Side-chain replacements in a minibinder designed against RidA

The target was the enamine deaminase RidA, a YjgF/YER057c/UK114 family protein from Bacilli.

Target sequence: MAIYQNSIIVNRPLLLISGQTPQIEESIPDLIEDQLDIVIAKIDAILTENNAEISNIAKMNIYITDREYLYAVRSKLSNYLKDTKPAMTLVVVSSLIDPLFKVEMDAAVSL

Starting binder sequence: RPLTLTLFFYAGYENDRGEEKRFFLGVPIRGKEPAPAKLAAARRELRDARAFVEQLGRETSTAEGRRLYERYSRQLDRLEARADEFERRLDAQ

All structures and effects on binding described here were computed, and however reasonable they seem, none was measured.

1. The first mutant carried F8L, in the binder's first strand. F8 had rested against I24 in a target loop and against A41, K42 and A45 on a target helix. Predicted affinity was higher, and the mutant became the running best. L8 kept the contacts with A41 and K42. Elsewhere, binder T4 reached target T48, binder T6 reached target A45, and binder R30 formed a hydrogen bond to the backbone of target A52. Leucine is nonpolar but smaller than phenylalanine, so it may have covered this patch while letting the neighbouring residues settle closer.

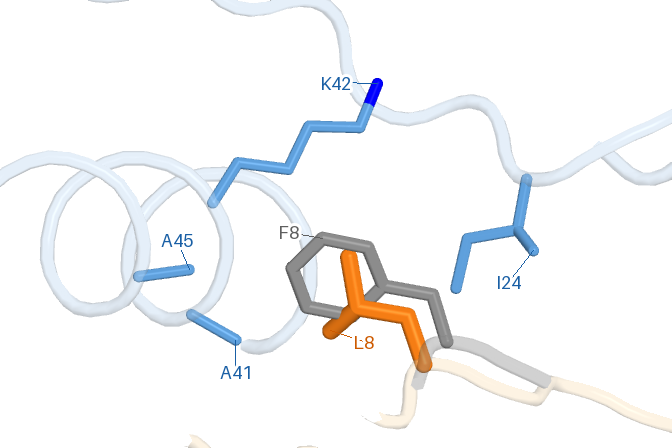
F8L is shown with target I24, A41, K42 and A45, with the old side chain gray, the new one orange and the target's residues blue. The close-ups each come from a single predicted structure, whose polar contacts are dashed; some don't hold up in repeat predictions, and the text doesn't count them.

2. F24Y added a hydroxyl to a ring in the binder's second strand that lay against target D37 and I38. The replacement was predicted to be very harmful and was not kept. Y24 touched the same residues, but binder R22 lost contact with target L31, and binder R30 lost both its contact with target N51 and its salt bridge to target E53, while gaining a hydrogen bond to target T48. The hydroxyl found no hydrogen-bond partner on the target, and making room for it may have shifted the strand.

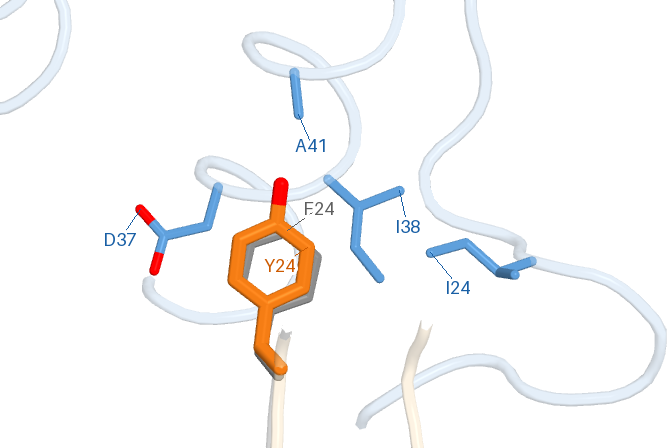
F24Y is shown with target I24, D37, I38 and A41.

3. F24M exchanged the same ring, with its contacts to target D37 and I38, for a flexible thioether chain. Predicted affinity fell, though less steeply than with tyrosine, and F24 stayed. M24 retained those contacts and also reached target D34, so lost partners did not account for the decline. A flat, rigid and wholly nonpolar ring probably suited the surface of this helix better than either a mobile chain or a ring with a polar tip.

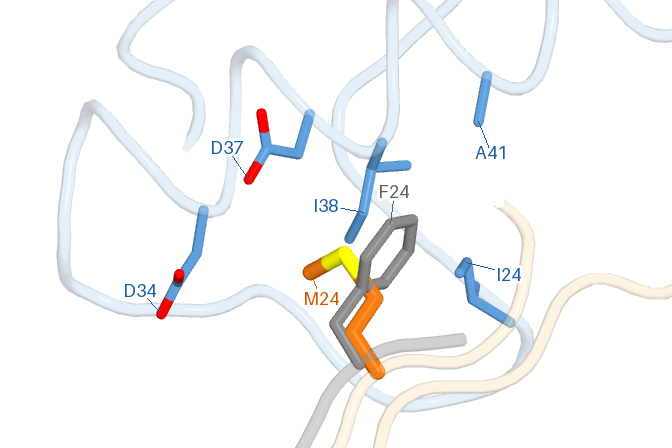
F24M is shown with target I24, D34, D37, I38 and A41.

4. Y10W enlarged an aromatic residue in the first strand that touched target P29, D34 and I38, where a loop adjoins the helix. The replacement was predicted to stabilize the complex and was carried forward with F8L. W10 kept the earlier contacts, extended to target S27 and formed a hydrogen bond to target D34. In addition, binder P28 touched target D44, and binder R30 formed a hydrogen bond to target N51. The broader indole ring likely covered more of the junction between loop and helix. Its hydrogen bond did not appear in every model containing W10, which made coverage the safer explanation.

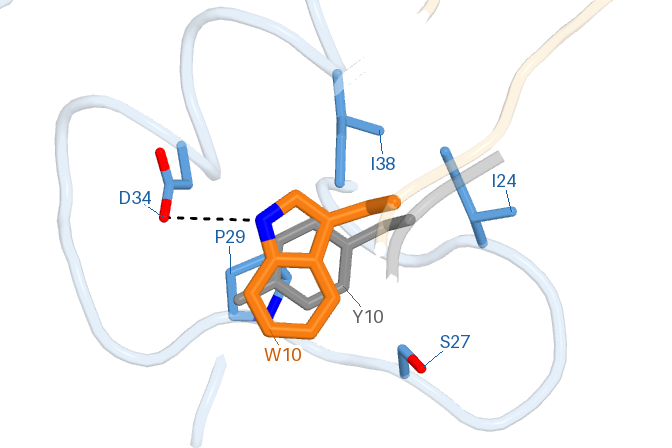
Y10W is shown with target I24, S27, P29, D34 and I38.

5. P28A replaced a proline in the second strand that sat against target D44, A45 and T48. This was predicted to be helpful, and the running best became F8L+Y10W+P28A. A28 stayed on A45 and T48 but no longer reached D44, while binder T6 formed a hydrogen bond to target E49. Proline restricts the backbone and lacks the amide hydrogen used in strand pairing. Alanine may have relaxed the strand while offering a methyl group small enough to fit close to the helix.

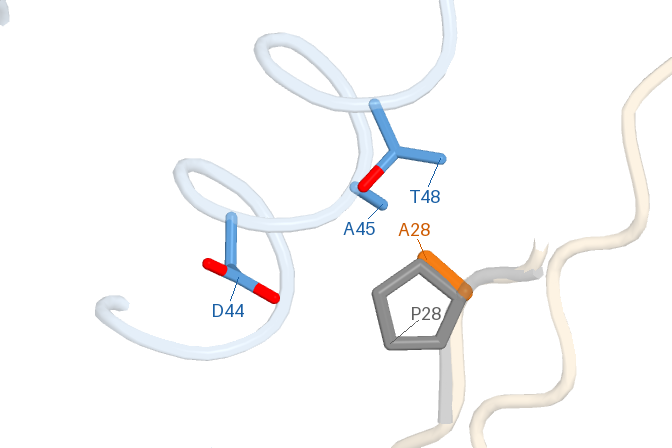
P28A is shown with target D44, A45 and T48.

6. R22L removed a positive charge from the second strand, where R22 had lain along target L31 and D34 and formed a salt bridge with D34. Predicted affinity was far lower, and the running best was unchanged. L22 only grazed D34. Farther along the strand, binder A28 lost target A45, and binder R30 lost its contact with target N51 and its hydrogen bond to the backbone of target T48. Leucine was probably too short to reach L31, and it had no charge to pair with the aspartate.

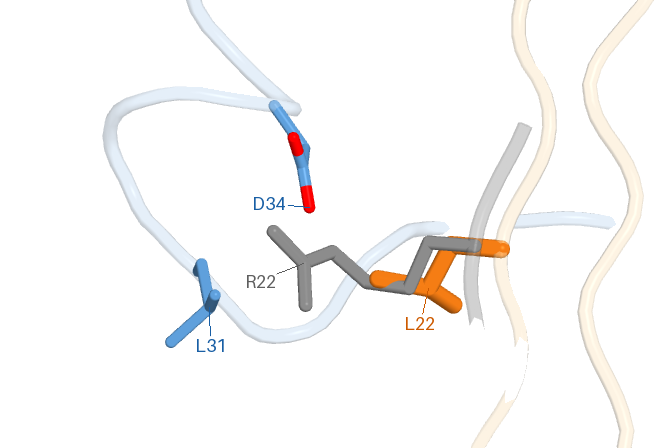
R22L is shown with target L31 and D34.

7. R30K altered the other end of the second strand. R30 had touched target T48 and N51, made hydrogen bonds to N51 and to the backbones of target T48 and A52, and formed a salt bridge with target E53. The replacement was predicted to be harmless, but it offered no gain and R30 was retained. K30 lost the backbone hydrogen bonds and preserved the rest. A long, positively charged side chain therefore seemed sufficient here, with the additional bonds of the guanidinium group contributing little.

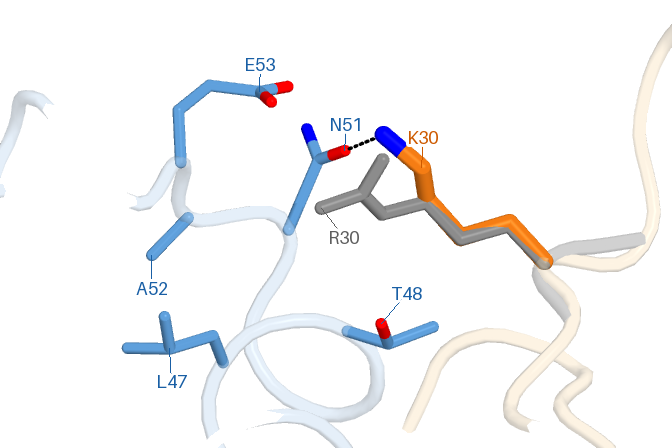
R30K is shown with target L47, T48, N51, A52 and E53.

8. L8I moved the branch point of a side chain that, in the running best, contacted target I24 and A41. Predicted affinity was about the same, and leucine was kept. I8 touched both residues as well as target K42. Binder W10 regained its hydrogen bond to target D34, whereas binder A28 lost target A45 and binder R30 lost its bond to the backbone of target T48. The site apparently accepted either shape of a medium-sized aliphatic residue.

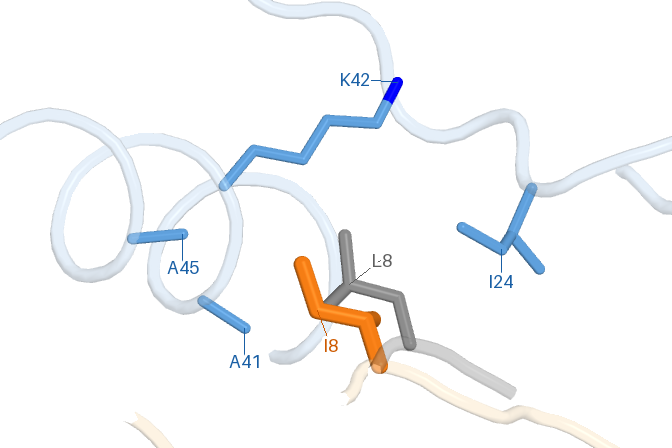
L8I is shown with target I24, A41, K42 and A45.

9. A37E placed a negative charge in the binder's first helix, at a position with no consistent contact with the target. The replacement was predicted to be neutral and was not adopted. Binder E37 made no lasting contact either, and it probably lay too far from the interface for its charge to matter.

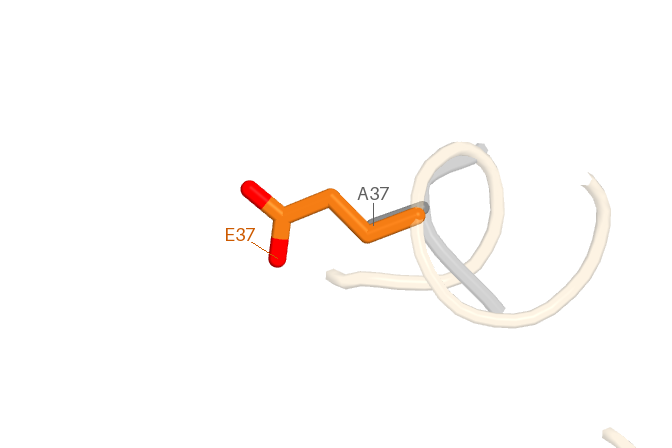
A37E is shown, with no target residue near enough to be drawn.

10. L8A cut the leucine that rested on target I24 and A41 back to a methyl group. This was predicted to destabilize the complex severely, so L8 remained. A8 made only marginal contact with I24 and none with A41. Binder A28 also lost target A45, and binder R30 lost its hydrogen bonds to target N51 and the backbone of target T48. Alanine likely left a gap in the nonpolar centre of the interface. Taken together, the variants at position 8 suggested a preferred size, with phenylalanine too bulky and alanine much too small.

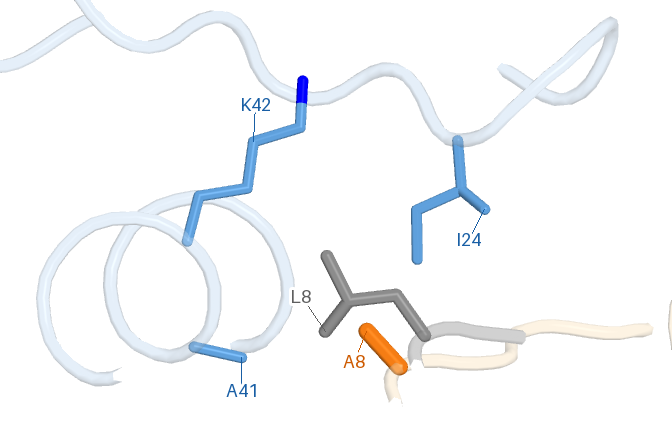
L8A is shown with target I24, A41 and K42.

11. A28V enlarged the binder side chain that faced target A45 and T48. The mutant had lower predicted affinity than the running best and was set aside. V28 still touched both residues, but binder T6 lost target A45, binder L8 lost target A41, and binder R30 lost its hydrogen bond to the backbone of target A52. The extra bulk may have held the binder's strands away from the target helix. A tight space would also explain why alanine had outperformed proline.

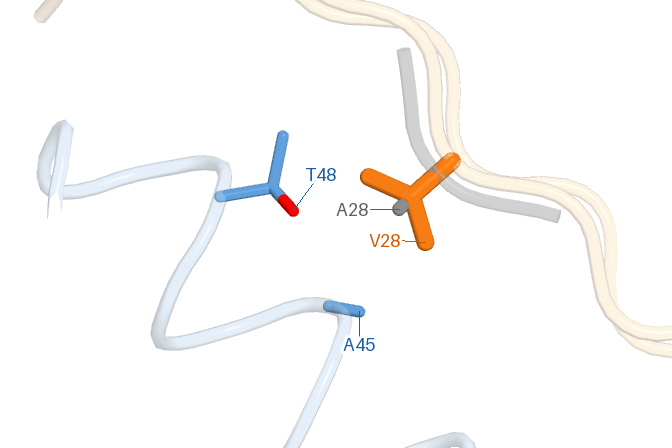
A28V is shown with target A45 and T48.

12. K32M removed the charge from a binder loop residue that only brushed target N51 in the running best. Predicted affinity was essentially unchanged, and K32 was kept. M32 had no persistent contact with the target, and binder R30 lost its hydrogen bond to the backbone of target T48. The lysine had formed a hydrogen bond to N51 in the starting design, but it appeared to contribute little by this stage.

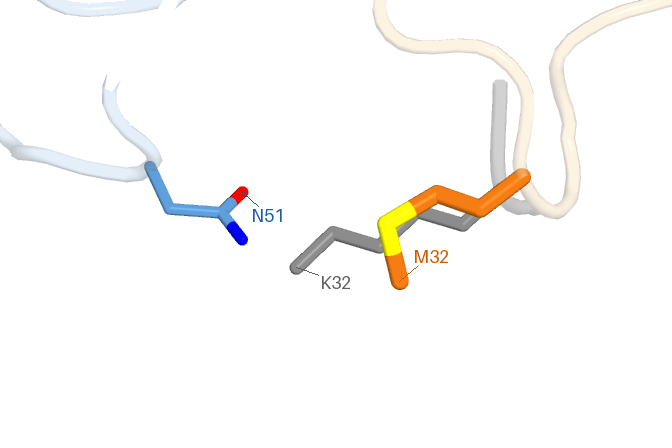
K32M is shown with target N51.

13. R22I put a β-branched residue in place of the arginine that contacted target L31 and paired with target D34. A large loss of affinity was predicted, and the arginine stayed. Like leucine, I22 scarcely reached D34, but this time no contacts were lost elsewhere. That pointed to the local interactions of R22 as the likely cause in both mutants, although neither separated the value of its charge from that of its length.

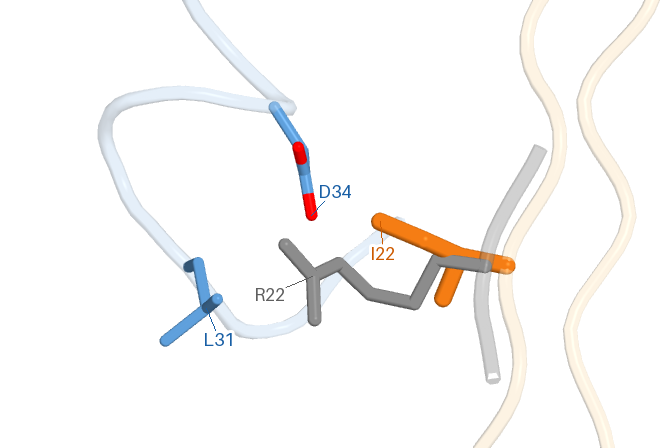
R22I is shown with target L31 and D34.

14. I29L exchanged one aliphatic residue for its isomer in the second strand, where binder I29 had only slight contact with target T48. The replacement was predicted to be harmless, without improving on the running best, which was retained. L29 was equally peripheral to T48, and binder R30 lost its hydrogen bond to that residue's backbone. The exact shape of this nonpolar side chain seemed unimportant.

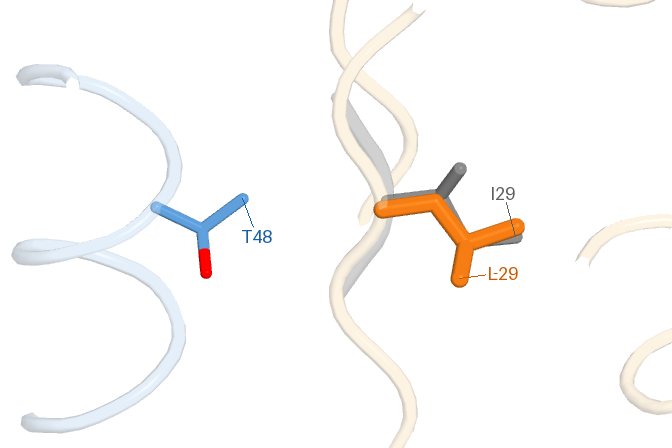
I29L is shown with target T48.

15. I29S introduced a small polar residue in place of the same isoleucine, at the fringe of target T48. It was predicted to be harmful and was discarded. S29 grazed T48 much as before, so its own contacts did not explain the result. Binder A28 lost target A45, and binder R30 lost its hydrogen bonds to target N51 and the T48 backbone, gaining a different one to T48. Because leucine had been tolerated, a sizeable hydrophobic residue may have been needed to support the binder's own fold and hold these neighbours in place.

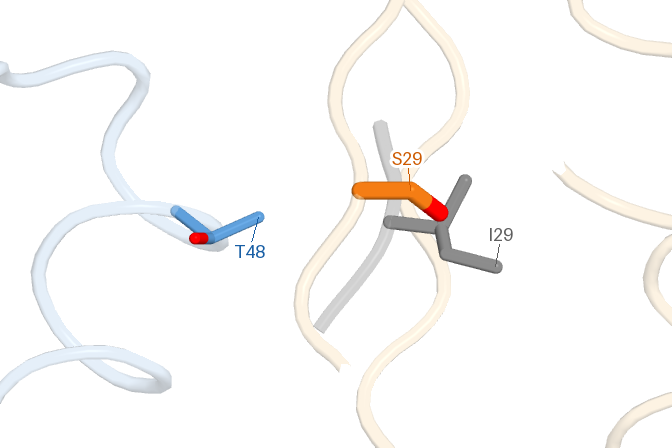
I29S is shown with target T48.

16. K32D reversed the charge of the binder loop residue that lightly touched target N51. Predicted affinity stayed about level, and the replacement was not carried forward. D32 also just brushed N51, while binder R30 lost its hydrogen bonds to the backbones of target T48 and A52. As with R30K, those bonds appeared dispensable. Positive, neutral and negative residues had all performed similarly at position 32, consistent with its location at the edge of the interface.

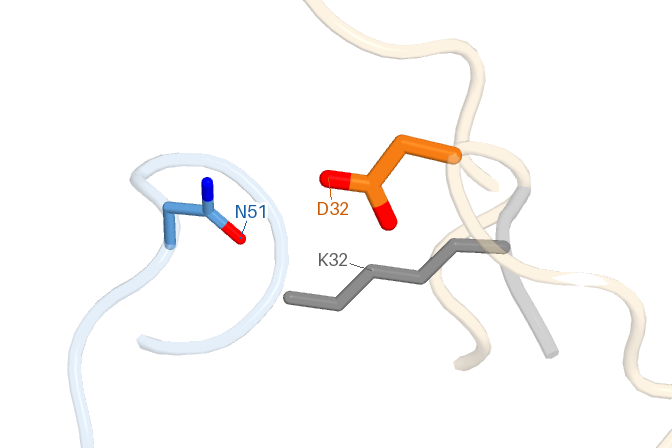
K32D is shown with target N51.

The best design overall was F8L+Y10W+P28A. Its predicted affinity was far higher than that of the starting design, and its interface was modelled with confidence.

Final binder sequence: RPLTLTLLFWAGYENDRGEEKRFFLGVAIRGKEPAPAKLAAARRELRDARAFVEQLGRETSTAEGRRLYERYSRQLDRLEARADEFERRLDAQ

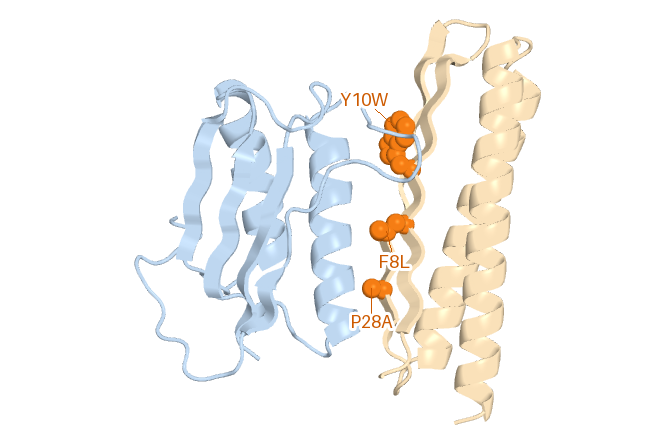
The whole final complex is shown with the target pale blue, the binder pale orange and the side chains that differ from the start as orange spheres.

In the final model, the binder's first and second strands lay along the target helix running from D34 to E49 and reached the loops on either side. Binder T4 and T6 met the end of that helix, with T6 forming a hydrogen bond to target E49. From the binder's second helix, R71 touched target E26, Q75 touched target E25, and R78 formed a salt bridge with E25. None of these binder positions was varied, so their importance remained untested.

For this target, the predictions favored a closely fitted nonpolar centre flanked by long, positively charged side chains. The centre was best served by leucine or isoleucine at binder position 8, against target I24 and A41; tryptophan at 10, across target S27, P29 and I38; phenylalanine at 24, on target D37, I38 and A41; and alanine at 28, against target A45 and T48. On the flanks, the models favored arginine at 22 to pair with target D34, and arginine or lysine at 30 to pair with target E53. Binder position 29 preferred isoleucine or leucine despite its slight contact, while positions 32 and 37 tolerated the replacements tried. The predictions argued most strongly against aliphatic residues at 22, tyrosine at 24 and alanine at 8, and more moderately against phenylalanine at 8, methionine at 24, proline or valine at 28, and serine at 29.